# A nanobody against a bacterial retroviral aspartyl protease

The nanobody covered a patch of strands and neighbouring loops on a bacterial retroviral aspartyl protease, a surface where charged and nonpolar side chains lie close together. All structures and binding effects described here were predicted by computation, and none was measured experimentally.

Target sequence (possibly one domain of the protein): MGRIFKEIEIEGQPAMALFDSGATYTYVRSPLVSNAARKSVARPVHVLLGGKDVEIRELCIVDGKIEGLDFFTDAVPLDEIGQADGHKLDAIIGATTMEHWEIKLDPKNLELDLEGLKRREFTEF

Starting nanobody: QVQLQESGGGLVQAGGSLRLSCAASGSITSSMAMGWYRQAPGKEREFVAAISLTGFTRYRDSVKGRFTISRDNAKNTVYLQMNSLKPEDTAVYYCAASPYWDPDNFDYWGQGTQVTVSS

Predicted complex (target, then binder):
Amino acid sequence: MGRIFKEIEIEGQPAMALFDSGATYTYVRSPLVSNAARKSVARPVHVLLGGKDVEIRELCIVDGKIEGLDFFTDAVPLDEIGQADGHKLDAIIGATTMEHWEIKLDPKNLELDLEGLKRREFTEF
Amino acid sequence: QVQLQESGGGLVQAGGSLRLSCAASGSITSSMAMGWYRQAPGKEREFVAAISLTGFTRYRDSVKGRFTISRDNAKNTVYLQMNSLKPEDTAVYYCAASPYWDPDNFDYWGQGTQVTVSS
């Protein structure tokens, strides 16, 4: 299965991102979000990220752009994320972010469907 | 391994212009950020400009408005257009590259090209 990598913007900076529907959370490298306000979670969450135990103690809210289209998300700041397929990663865009913005993956063509993000309209009933 | 080869340096009078080029070869990644540093005699190497894969740029404040970084991804080449040159711009200019966008910490370096600005 082909992985989808794109350079996006996070907090006004370029960031190499993996779009990973198998990840629940969105992760960002801490230097990209050094100026973002952090919120401590009341009970830490443990996840296995790439075979490593990661304890989620803080979240931040970040602004970003994918192909010029604005989005925002909660994100887990990490000092390092690692690499995949020769790309050193600044971010992993997880399933909750993609579901929020209706970002769909096209792994056959290694593309994103951003029509939901472009609309920026949701029905809440 | 990434190999970087600079060209375009030389002697120019103050107020003049030069265009530096840097061709990258070897194990180039699609995420590679590229940039320029410079080092004057007796000084530490300092950041000049950087450009991301999609054209996001950052400049040292003292060159902003005078220098323009650009890249041609098909040729794996980055350029530095230097206008309104000042004697203070005299330095060896180094091309640099990194798989991350981190203008303070590049992984790969060229051999450098001398730029001399006469008053």

Residues were numbered sequentially along each chain, without an antibody numbering scheme. Each trial was built on and compared with the working design, the best one so far.

## The binding loops CDR1, CDR2 and CDR3

Trial 1 mutated CDR3 tyrosine 100 to aspartate. The starting nanobody could not be placed reliably on the target, so its contacts were unknown. Predicted binding was reduced. The variant's placement was also uncertain, leaving no structural explanation.

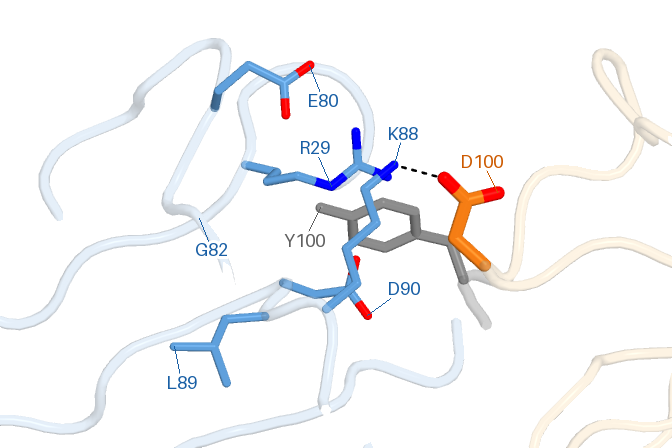
Tyrosine 100 to aspartate near target Arg29, Lys88 and Asp90, with the old side chain gray, the new one orange and target residues blue. Only one of the repeated predictions is pictured each time, with dashes for its possible hydrogen bonds; only those that persist from model to model count as bonds in the text.

Trial 2 combined CDR2 phenylalanine 56 to isoleucine with tyrosine 100 to aspartate. The pair ranked lower than the starting design. No dependable pose emerged, and the isoleucine's own effect remained unclear.

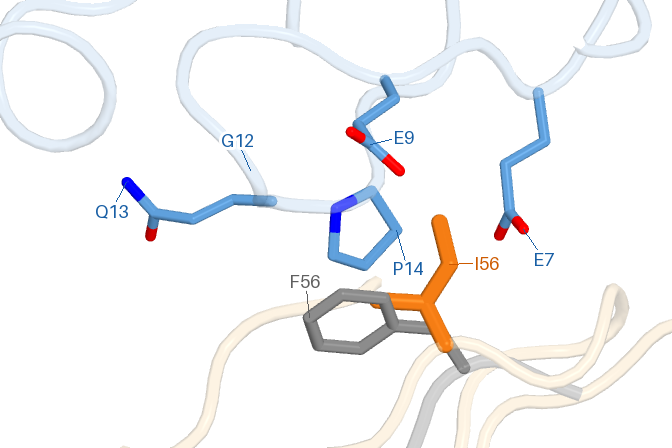
Phenylalanine 56 to isoleucine near target Glu7, Glu9 and Pro14.

Trial 3 changed CDR1 threonine 29 to glutamine, a longer polar residue. Predicted binding was essentially unchanged. The pose stayed unresolved, and threonine was retained.

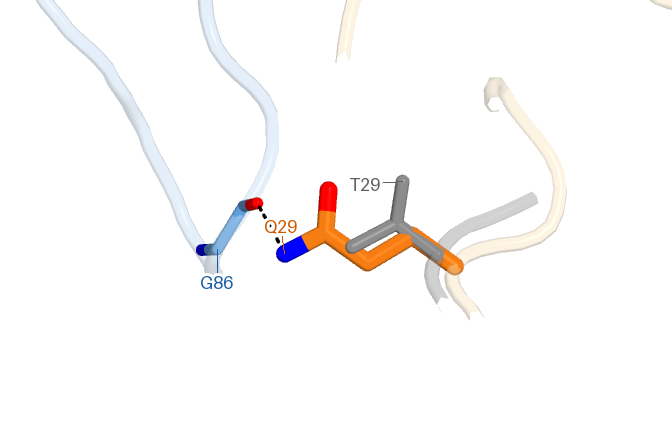
Threonine 29 to glutamine near target Gly86.

Trial 4 mutated phenylalanine 56 to leucine, which was computed to be unfavorable. Leucine is hydrophobic but lacks a flat ring, so shape may have mattered, although there were no reliable contacts to support this.

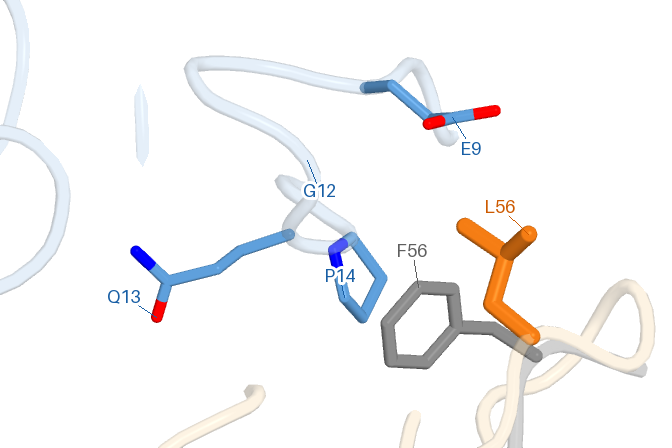
Phenylalanine 56 to leucine near target Glu9, Gly12, Gln13 and Pro14.

Trial 5, again on the starting design, changed CDR3 proline 99 to glutamate. Predicted binding was improved, and the mutation entered the working design. The nanobody now had a defined pose, in which Glu99 packed against target Lys88 and formed a salt bridge with it. Charge pairing probably helped anchor the loop, and removing proline may also have relaxed its backbone.

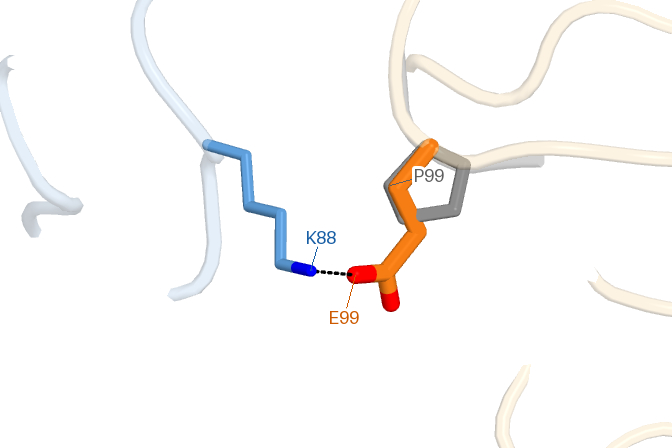
Proline 99 to glutamate near target Lys88.

## CDR2 and CDR3 around target Glu7, Pro14 and Lys88

Trial 6 mutated CDR2 threonine 54 to glycine. The threonine had rested against target Glu7, hydrogen bonding to it through both backbone and side chain. Computed binding went up sharply, and glycine was carried forward. Only the backbone hydrogen bond remained at this position, but nanobody Met32 gained packing against target Glu7 and Pro14. Removing the side chain may have let the loops settle more closely onto the strands.

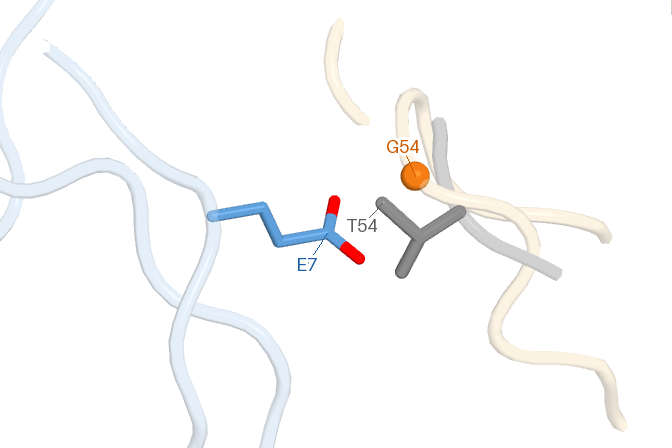
Threonine 54 to glycine near target Glu7.

Trial 7 changed CDR3 tryptophan 101 to alanine, removing a ring that lay against target Pro14. This was predicted to be severely damaging. The complex lost its defined pose, suggesting that the broad aromatic face on proline had helped hold it in place.

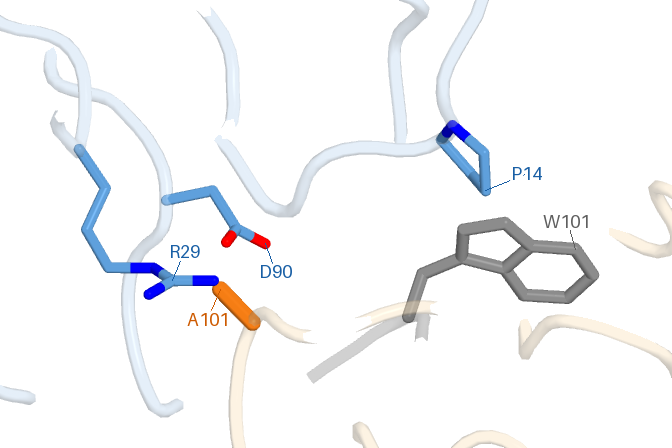
Tryptophan 101 to alanine, overlaid on the earlier design's pose, with target Pro14, Arg29 and Asp90.

Trial 8 mutated glycine 54 to leucine, where the backbone had been hydrogen bonded to target Glu7. The variant ranked far lower and could not be positioned with confidence. A bulky side chain probably crowded the site or disfavored a turn that glycine allowed.

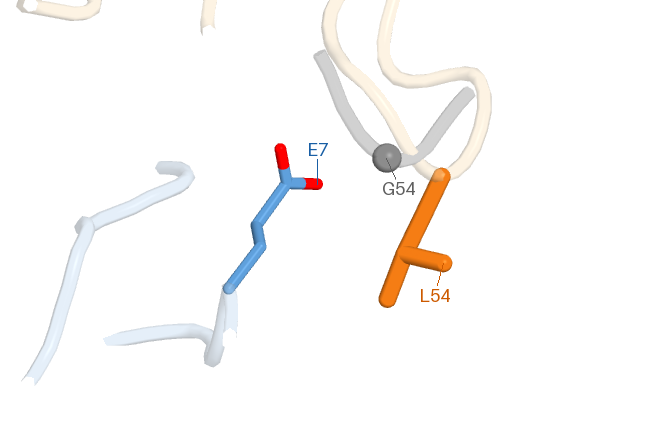
Glycine 54 to leucine near target Glu7.

Trial 9 changed tyrosine 100 to lysine. In the working design, the tyrosine packed against target Arg29, Lys88 and Asp90. Predicted binding was greatly reduced, and the pose became uncertain. Lysine may have been repelled by the basic residues, but because aspartate had also ranked lower here, loss of the ring was the simpler explanation.

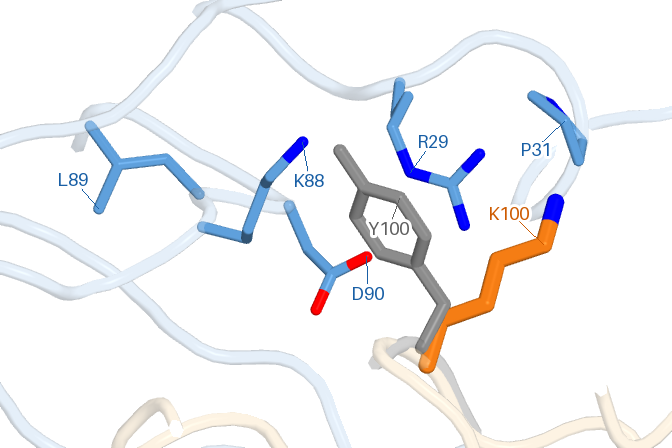
Tyrosine 100 to lysine, overlaid on the earlier design's pose, with target Arg29, Lys88 and Asp90.

Trial 10 mutated tryptophan 101 to tyrosine, exchanging the ring on target Pro14 for a smaller one. The change was computed to be strongly unfavorable. Tyrosine still touched Pro14, and nanobody Ser30 gained a hydrogen bond to target His87, so the contacts did not explain the drop. Tryptophan's larger surface may have been what counted.

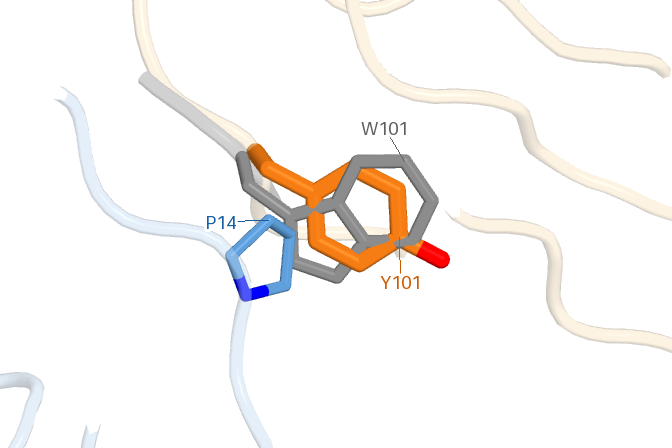
Tryptophan 101 to tyrosine near target Pro14.

## CDR1 and CDR2 along the target strands

Trial 11 changed CDR1 methionine 32 to phenylalanine. The methionine had touched target Glu7, Pro14 and Ala15. The mutation was predicted to be advantageous and joined the working design. Phenylalanine kept those contacts and also reached target Met16, probably because its broad, rigid ring covered this largely nonpolar patch more fully.

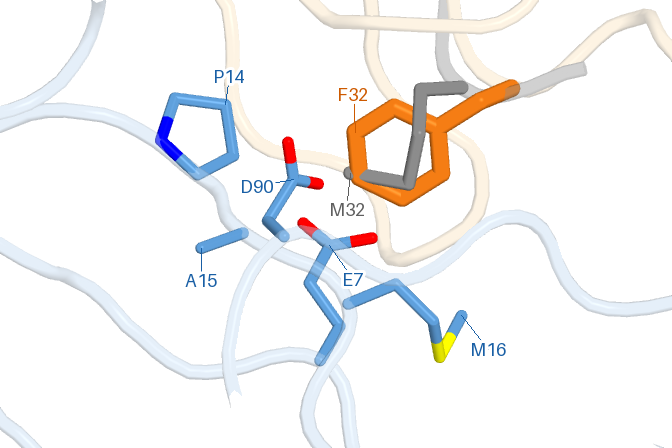
Methionine 32 to phenylalanine near target Glu7, Pro14, Ala15 and Met16.

Trial 12 mutated CDR2 arginine 58 to lysine, at a position with no lasting target contact. The exchange was predicted to be tolerated, with no clear gain, so arginine stayed. Lysine made no persistent contact either and preserved the charge, which likely explained the similar ranking.

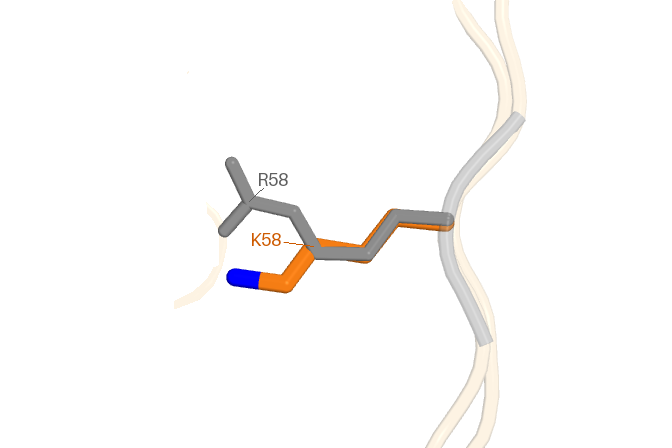
Arginine 58 to lysine, with no target residue close enough to draw.

Trial 13 changed glycine 54 to threonine, restoring the original residue at the backbone contact with target Glu7. Computed binding went down steeply. Threonine kept that bond and regained its side-chain hydrogen bond and packing with Glu7, so local contacts alone were a poor guide. As with leucine, crowding or backbone strain may have been responsible.

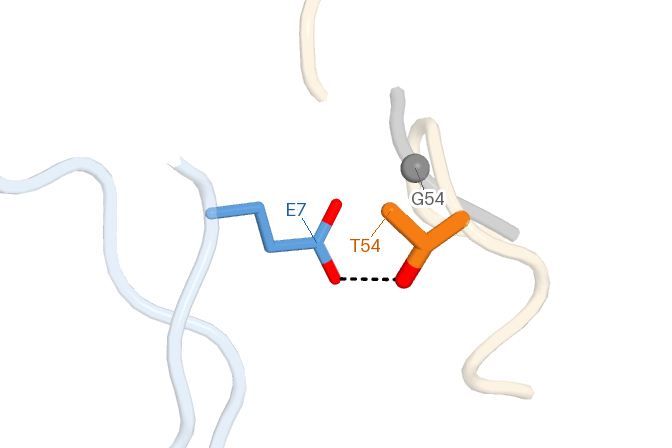
Glycine 54 to threonine near target Glu7.

Trial 14 mutated phenylalanine 32 to aspartate, replacing the ring that covered target Glu7, Pro14, Ala15 and Met16. This variant ranked much lower. Aspartate lost those contacts and only grazed target Lys88. A short, charged side chain was probably ill suited to a nonpolar patch bordered by an acidic residue.

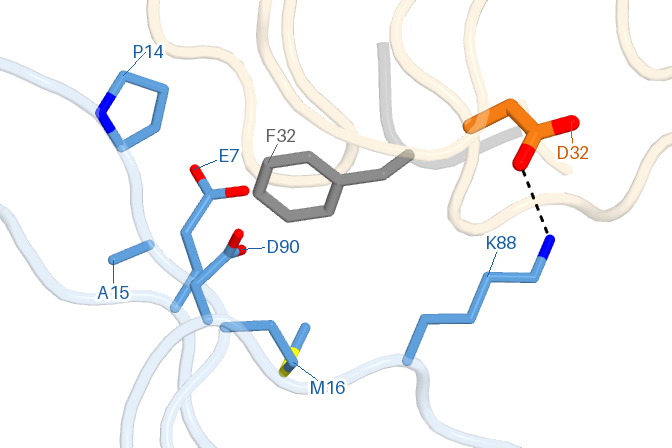
Phenylalanine 32 to aspartate with target Glu7, Pro14, Ala15, Met16 and Lys88.

## CDR3, its flanks and the neighbouring CDR2

Trial 15 combined serine 98 to glycine with phenylalanine 106 to methionine. Neither CDR3 residue had consistently touched the target. Predicted binding was improved, and both mutations were kept. The new residues also lacked stable target contacts, so the benefit may have come through loop shape, and it could not be assigned to either mutation alone.

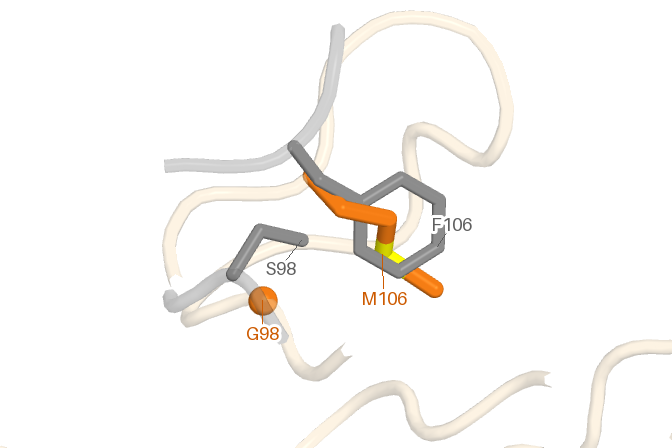
Serine 98 to glycine and phenylalanine 106 to methionine, with no target residue close enough to draw.

Trial 16 paired CDR2 serine 52 to histidine with tyrosine 100 to lysine. The serine had hydrogen bonded to target Glu7 and touched Pro14, while the tyrosine lay against target Arg29, Lys88 and Asp90. The pair was computed to be highly unfavorable, and no reliable pose remained. Lysine alone had caused a large predicted loss earlier, so the histidine's effect was unknown.

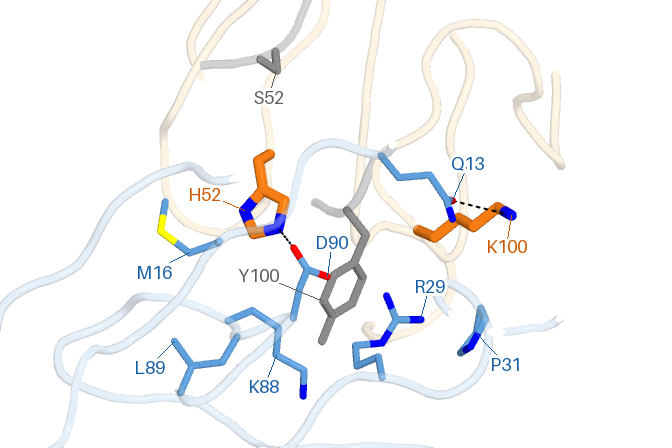
Serine 52 to histidine and tyrosine 100 to lysine, with target Gln13, Met16, Arg29, Lys88 and Asp90.

## The whole interface

The best design came from trial 15. It carried methionine 32 to phenylalanine, threonine 54 to glycine, serine 98 to glycine, proline 99 to glutamate and phenylalanine 106 to methionine. It ranked far higher than the start, and its interface was predicted with confidence.

Final nanobody: QVQLQESGGGLVQAGGSLRLSCAASGSITSSFAMGWYRQAPGKEREFVAAISLGGFTRYRDSVKGRFTISRDNAKNTVYLQMNSLKPEDTAVYYCAAGEYWDPDNMDYWGQGTQVTVSS

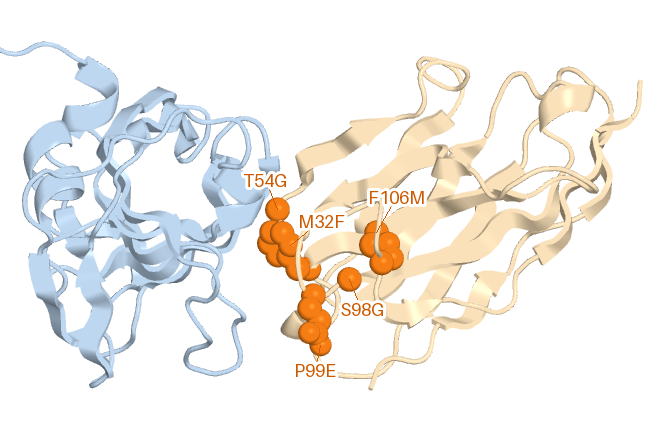
The final complex, with the target pale blue, the nanobody pale orange and side chains that differ from the start as orange spheres.

The predictions favored aromatic side chains around target Pro14: nanobody Phe32 extending to Met16, Phe56 also touching Glu9, and a full tryptophan ring at position 101. At target Glu7, the favored design used small residues, with hydrogen bonds from nanobody Ser52 and the Gly54 backbone. On the target loop, nanobody Glu99 paired with Lys88, Tyr100 lay across Lys88, Asp90 and nearby Arg29, and Thr29 bonded to the Gly86 backbone and touched His87. Nanobody Gly98 and Met106 were favored as a pair, apparently indirectly.

The predictions argued against charged residues at nanobody position 100, aspartate at 32, smaller replacements for the rings at 56 and 101, and added bulk at 54, even when it supplied another hydrogen bond.